# Redesigning a minibinder against an anti-sigma factor antagonist

The target is an anti-sigma factor antagonist from Actinomycetes, or possibly one domain of it: MAENHPAVPGKADFDVAETWVKQVVVLSASGDLDMLIAPRLTDAIDSALAKHPNGLIIDLSRVEFLGSAGISVLMAAHGKMGESGRFTVVADGPATHRPLTLLGLHEIISVHRTLDDALSKLADA

The starting design is an 82-residue minibinder: SKEELREELRQMEKNFRILRPAFLKQLEKIEEEIEEKRREGGSEEEIEEVEAEREELIALYPSLMEDMLQKYLKAREKLAEQ

Predicted complex (target, then binder):
């Protein structure tokens, strides 16, 4: 009976959706960005960057938890893109924006509260 | 490729160099806020709130450094295997 059902049914699943606005790739994440899931975001970033976008936005608006593993993925993305100035993160609220500002990373990584602001930033560059 | 791994390692090393100063700056800001609230006679609740923020930062930063270090060591191992 129970063995034909997933061991952890109904748990919130992490998801990353890839969309494009002109030559800027937007990776929209949802769910918990913890140690077990962080590699999936890394894979999504690497896949997107292989397509040679002019900019990368990681939209965390629907992320419910951002732990150190997820933050390390953002730091890696910054290293891959940040010298060009074409990497930004969308984060708003206590689950995502707060840990970034607590660490002072908002002074290193471009962070905006909405996707529209992030898109406007990369369009000007 | 071997060159891609070397570039990845260089980026990781750069991240370590920029993160430590950012952490120290944030810690200094929080410590100054605590001192100011004590000097002004701030409520115990106000001071405890900022002290909790300090504790959160002190816990979060080593976890981030550890996660970054593990990625770095794995990349070093891959390079040595090639």
């Amino acid at each position: 009976m129970a063995e034909n059902h997933p061991a952890v049914p109904g748990k919130a699943d992490f998801d990353v959706a890839e969309t494009w606005v002109k030559q800027v790739v937007v990776l929209s994440a949802s769910g918990d960005l913890d140690m077990l899931i962080a590699p999936r975001l890394t894979d999504a970033i690497d896949s997107a960057l292989a397509k040679h976008p002019n900019g990368l936005i990681i939209d965390l608006s629907r992320v419910e938890f951002l732990g150190s593993a997820g933050i390390s993925v953002l730091m890696a993305a910054h290293g891959k893109m940040g010298e060009s100035g074409r990497f930004t993160v969308v984060a708003d609220g206590p689950a995502t924006h707060r840990p970034l500002t607590l660490l002072g990373l908002h002074e290193i990584i471009s962070v905006h509260r909405t996707l529209d602001d992030a898109l406007s930033k990369l369009a000007d560059a | 490729s071997k060159e891609e791994l070397r570039e990845e390692l260089r980026q990781m090393e750069k991240n370590f160099r920029i993160l430590r100063p950012a952490f120290l700056k944030q810690l200094e800001k929080i410590e100054e806020e605590i001192e100011e609230k004590r000097r002004e006679g701030g409520s115990e609740e106000e001071i405890e709130e900022v002290e909790a923020e300090r504790e959160e930062l002190i816990a979060l930063y080593p976890s981030l450094m550890e996660d970054m270090l593990q990625k770095y060591l794995k990349a070093r191992e891959k390079l040595a295997e090639q």

The site is largely helical and comes mainly from two stretches of the target. One runs from S68 through S72, M75 and G79 to E83 in a loop. The other presents the hydrophobic L102, L103, L105 and I108, along with the charged R98 and E107. The binder lays two helices across this surface: helix 1 makes contact between Q11 and Q26, and helix 2 between E53 and K71.

All structures and outcomes here come from computed predictions of the complex, and none has been measured. Each round adds mutations to the best design so far, the incumbent, and is judged against it.

## Round 1: N15A + K71N

On the binder, N15 rests against target M75 and hydrogen bonds to its backbone, while K71 hydrogen bonds to target S72. The variant is predicted to bind more weakly, and the starting design stays.

N71 keeps the serine bond, but A15 loses its hydrogen bond and only grazes the methionine. Too small a side chain at position 15 is the likelier cause, although neither mutation is tested alone.

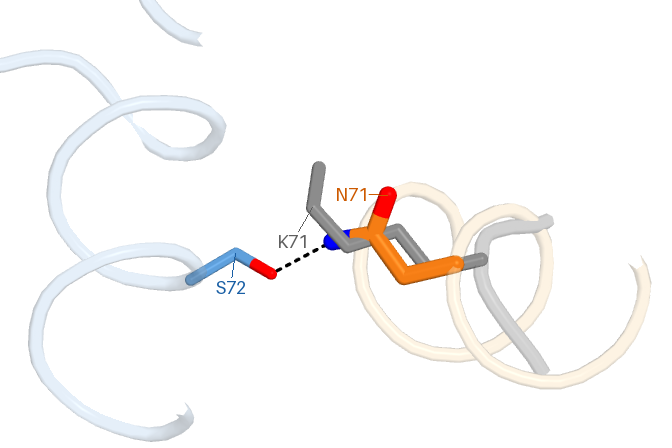
K71N beside target S72, with the old side chain in gray, the new one in orange and the target in blue. The close-ups each come from a single predicted structure, whose polar contacts are dashed; the description keeps to bonds found in a majority of the models.

## Round 2: Q11T + E56N

Binder Q11 lies against target G79. Binder E56 forms a salt bridge with target R98 and leans on target L102. The result is a predicted loss, so both mutations are dropped.

T11 touches target H78 and G79, but N56 has no salt bridge and scarcely reaches target L102, which binder E53 also releases. Trading glutamate for a shorter, neutral amide probably loosens this end of helix 2.

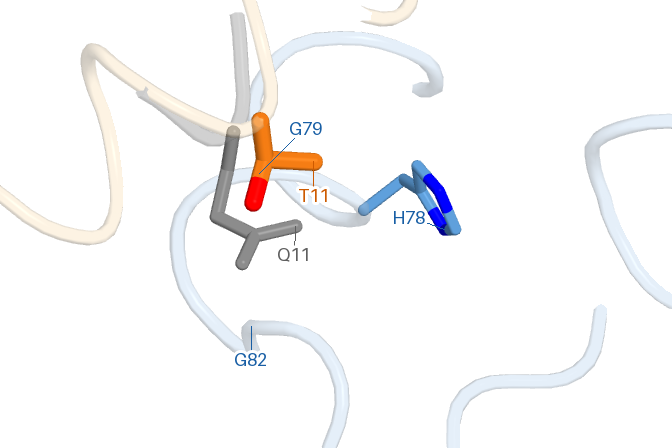
Q11T near target H78, G79 and G82, with the old binder overlaid on the new pose.

## Round 3: Q11N + L19V

These mutations shorten binder Q11, which touches target G79, and binder L19, which touches target L105. The modelled interface improves, and the variant becomes the incumbent.

N11 adds a hydrogen bond to the backbone of target G79, and V19 meets target M75 as well as L105. Glycine leaves its backbone accessible, and the shorter amide seems well placed to use it. Either mutation, or both, could supply the gain.

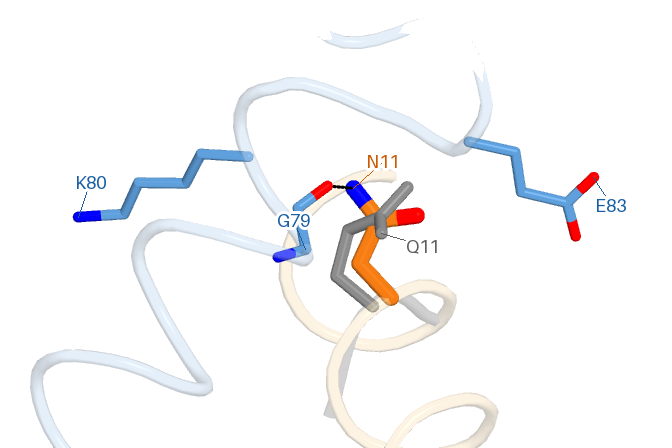
Q11N with target G79, K80 and E83.

## Round 4: N15I + L64H

Binder N15 contacts target M75 and bonds to its backbone, and binder L64 sits against target I71 and S72. Predicted affinity falls sharply, and the pair is discarded.

The variant cannot be placed reliably on the target, so its contacts are unknown. A polar imidazole may fit poorly against target I71, and a β-branched isoleucine may be awkward at binder position 15.

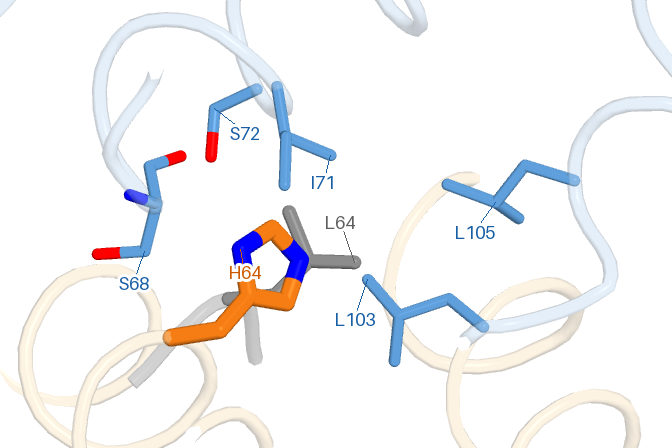
L64H among target S68, I71, S72, L103 and L105.

## Round 5: K14R + D67V

In the incumbent, K14 only brushes target E83, while D67 hydrogen bonds to target S68 and the backbone of target A69. The variant scores about level with the incumbent, which is retained.

R14 makes only glancing contact with target G79. V67 nestles against target S68, A69 and S72, and binder S63 and K71 gain hydrogen bonds to those serines, while some nearby packing is lost. The changes appear to cancel.

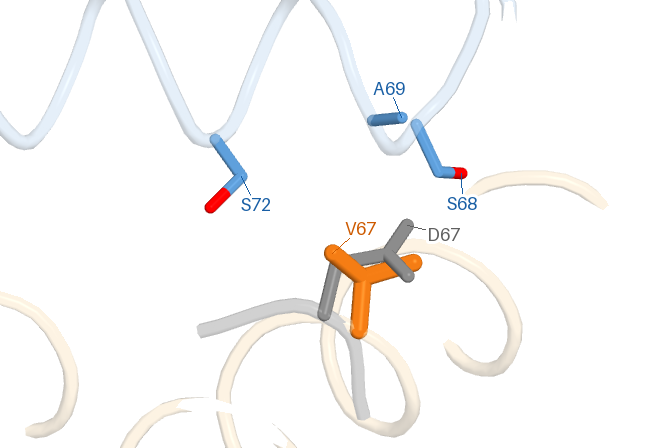
D67V with target S68, A69 and S72.

## Round 6: S63N + M68Q

Binder S63 just reaches target S68, and binder M68 rests on target S72. The modelled interface deteriorates badly, and neither mutation is kept.

The binder shifts, leaving N63 without a steady partner and Q68 against target M35. Helix 1 now meets target S68 and S72 and loses its bonds to the backbone of target M75 and G79. The nonpolar methionine may help hold the binder in register, though S63N could share the blame.

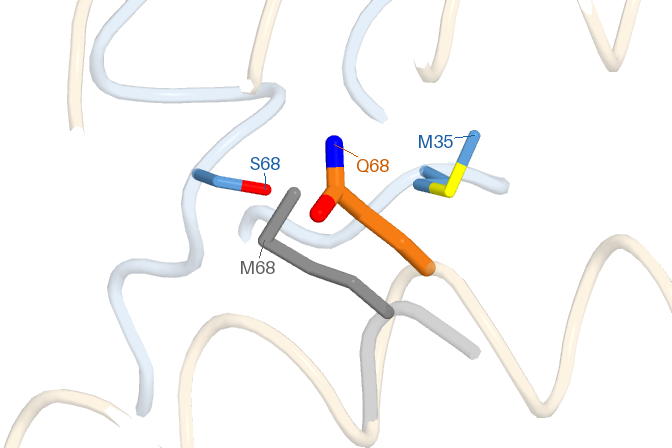
M68Q near target M35 and S68, with the old binder overlaid on the new pose.

## Round 7: E53L + L60R

Binder E53 touches target L102, and binder L60 fits among target S68, I71 and L103. This variant scores far below the incumbent and is set aside.

No dependable arrangement of the complex emerges. A plausible explanation is that arginine brings a long, charged side chain into a mostly hydrophobic patch, but the effect of E53L cannot be separated out.

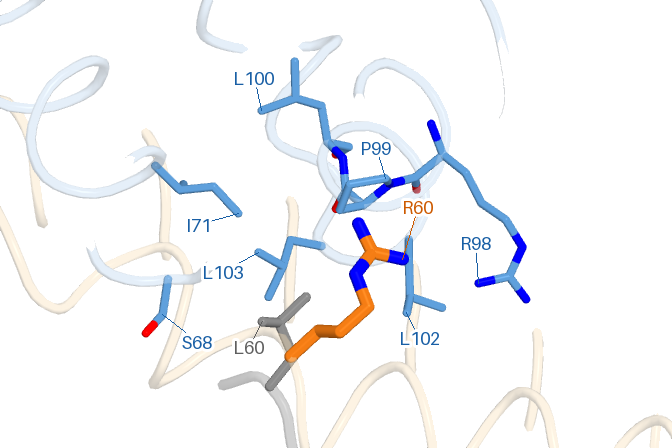
L60R, overlaid on the earlier pose, with target S68, I71, R98, P99, L100, L102 and L103.

## Round 8: N11F + V19K

Binder N11 bonds to the backbone of target G79, and binder V19 contacts target M75 and L105. A large predicted loss follows, leaving the incumbent in place.

The binder adopts a different pose in which neither new residue holds a steady contact. Phenylalanine cannot make the amide's hydrogen bond, and lysine would be costly to bury between hydrophobic side chains, so either could upset the original fit.

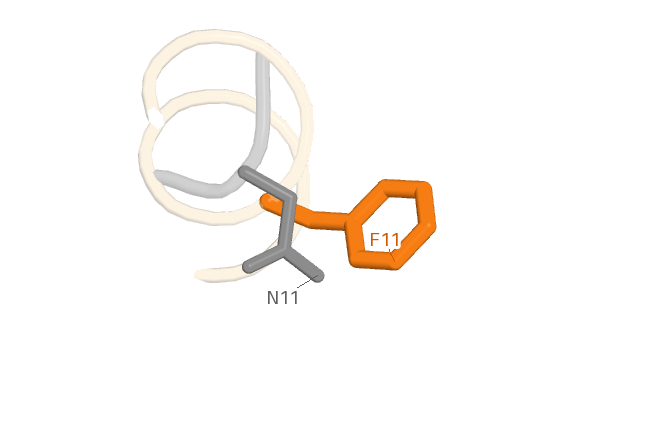
N11F, with the old binder overlaid on the new pose and no target residue close enough to draw.

## Round 9: I18L + K25R

Binder I18 lies against target M75 and I108, and binder K25 forms a salt bridge with target E107. The variant is predicted to bind more tightly and takes over as the incumbent, with Q11N + L19V still in place.

L18 keeps the contact with target I108, and R25 keeps the salt bridge. Elsewhere, binder E8 now meets target K80, and binder A22 meets target G104. Together, these conservative mutations may let helix 1 settle more closely along the site.

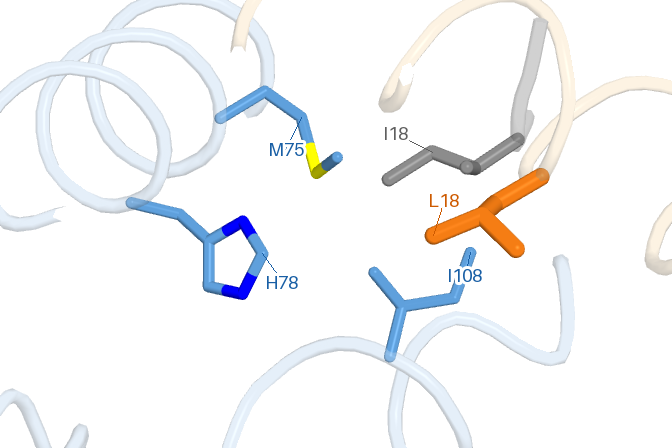
I18L with target M75, H78 and I108.

## Round 10: K37R + K78A

Neither K37 nor K78 of the binder has a steady contact with the target. Predicted affinity is essentially unchanged, and the mutations are not carried forward.

The new residues also stay clear of the target, which probably explains the result. Binder E53 loses its contact with target L102 at no evident cost.

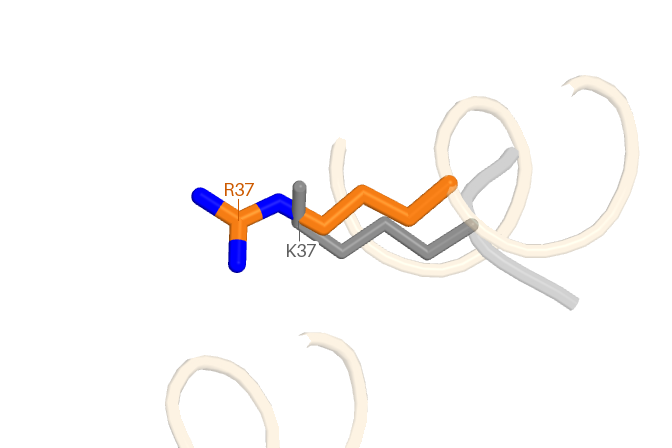
K37R, with no target residue near enough to draw.

## Round 11: E3R + K14R

Binder E3 has no regular partner on the target, whereas K14 in this incumbent forms a salt bridge with target E83. The modelled interface is neither better nor worse, so the incumbent stands.

R3 remains unengaged, and R14 preserves the bridge while lying against the glutamate. The two positive side chains seem interchangeable at this position.

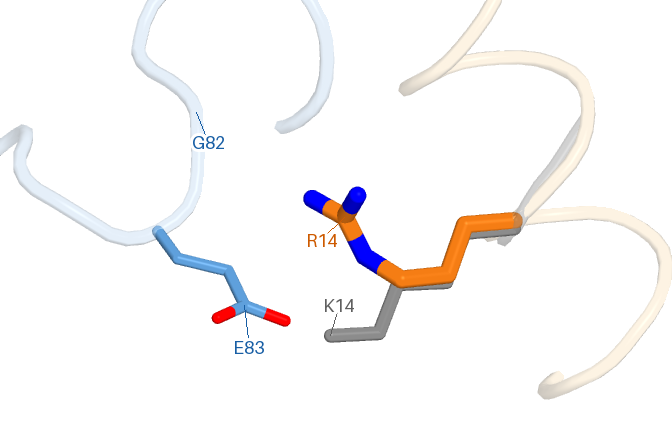
K14R beside target G82 and E83.

## Round 12: E4A + D67V

Binder E4 makes no lasting target contact, and binder D67 hydrogen bonds to target S68 and the A69 backbone. There is no clear predicted gain or loss, and the pair is not adopted.

A4 stays off the interface, and V67 rests on target S68. That serine gains hydrogen bonds from binder S63 and the backbone of binder L64, while several packing contacts change. As in round 5, neighbours appear to compensate for the aspartate.

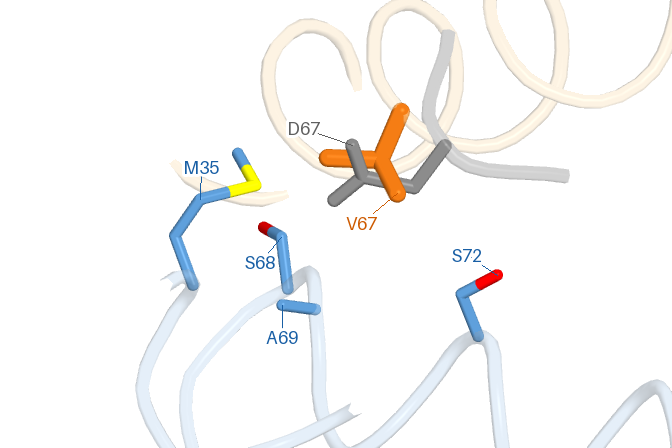
D67V with target M35, S68, A69 and S72.

## Round 13: K14H + N15L

Binder K14 pairs with target E83, and binder N15 hydrogen bonds to target H78 and the M75 backbone. The variant scores about the same as the incumbent and does not replace it.

H14 has no steady contact, while L15 lies against target M75 and H78. Leucine's packing may make up for the lost polar interactions, something the small alanine of round 1 could hardly do.

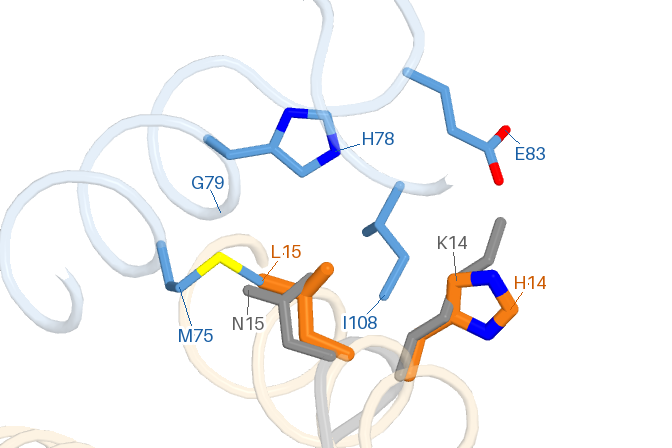
K14H + N15L with target M75, H78, G79, E83 and I108.

## Round 14: K14Y + L18V

The mutations replace binder K14, the partner of target E83, and binder L18, which touches target I108. Predicted affinity falls steeply, and the incumbent is kept.

V18 still reaches target I108. Y14 lies across target M75, H78 and G79 and hydrogen bonds to the histidine, but binder N11 loses target G79 and binder E8 loses target K80. The ring may crowd out contacts worth more than those gained, and the smaller valine may contribute too.

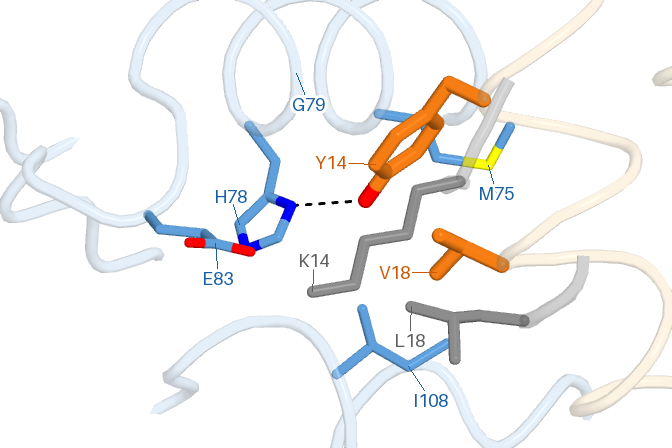
K14Y + L18V with target M75, H78, G79, E83 and I108.

## Round 15: N11Q + Q26W

Binder N11 bonds to the backbone of target G79. Binder Q26 bonds to the backbone of target T101 and L102 and fits against target L102, L103 and G104. The variant is predicted to bind far more weakly and is rejected.

Its placement is too uncertain to assign contacts. Because the starting design docks with glutamine at position 11, suspicion falls mainly on tryptophan, which is bulky and cannot reproduce an amide's hydrogen bonding.

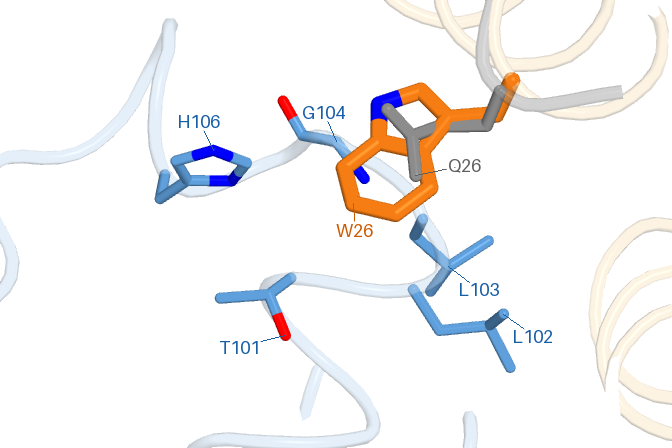
Q26W, overlaid on the earlier pose, with target T101, L102, L103, G104 and H106.

## Round 16: F23L + Q26D

Binder F23 lightly touches target L103, near the backbone bonds that binder Q26 makes to target T101 and L102. The predicted loss is large, and both mutations are dropped.

Again there is no trustworthy pose to inspect. Aspartate is shorter than glutamine and, when charged, cannot donate hydrogen bonds to backbone carbonyls. That may explain the loss, although F23L could also disturb the binder's own packing.

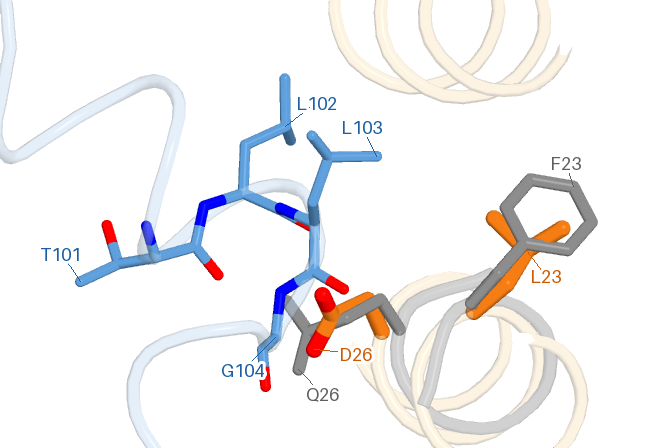
F23L + Q26D, overlaid on the earlier pose, with target T101, L102, L103 and G104.

## The final design: Q11N + I18L + L19V + K25R

The best design is the incumbent from round 9, which is predicted to bind more tightly than the start: SKEELREELRNMEKNFRLVRPAFLRQLEKIEEEIEEKRREGGSEEEIEEVEAEREELIALYPSLMEDMLQKYLKAREKLAEQ

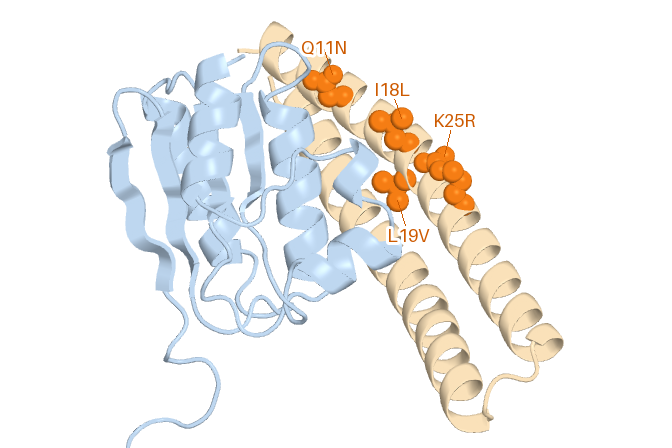
The final complex, with the target in pale blue, the binder in pale orange and the side chains that differ from the start as orange spheres.

## What this target wants from a binder

The predictions favor a nonpolar centre. On helix 1, L18 and V19 meet target I108 and L105. On helix 2, L57, L60, L64 and M68 cover target L102, L103, I71, S72 and M75.

Around that centre, they favor amides that reach the target's backbone: binder N11 at target G79, and binder Q26 at target T101 and L102. Binder position 15 seems to need enough side chain to cover target M75, with asparagine or leucine both serving. Complementary charges line the edge, where binder R25 meets target E107 and binder E56 meets target R98. The salt bridge at binder position 14 and the hydrogen bonds at 67 appear replaceable, and the mutations tried at 3, 4, 37 and 78 make little difference.

The predictions argue against positive charges at binder positions 19 and 60, polar residues at 64 and 68, large aromatics at 11, 14 and 26, alanine or isoleucine at 15, aspartate at 26 and removal of the charge at 56. Each of these is tested alongside a second mutation, so each warning remains an inference.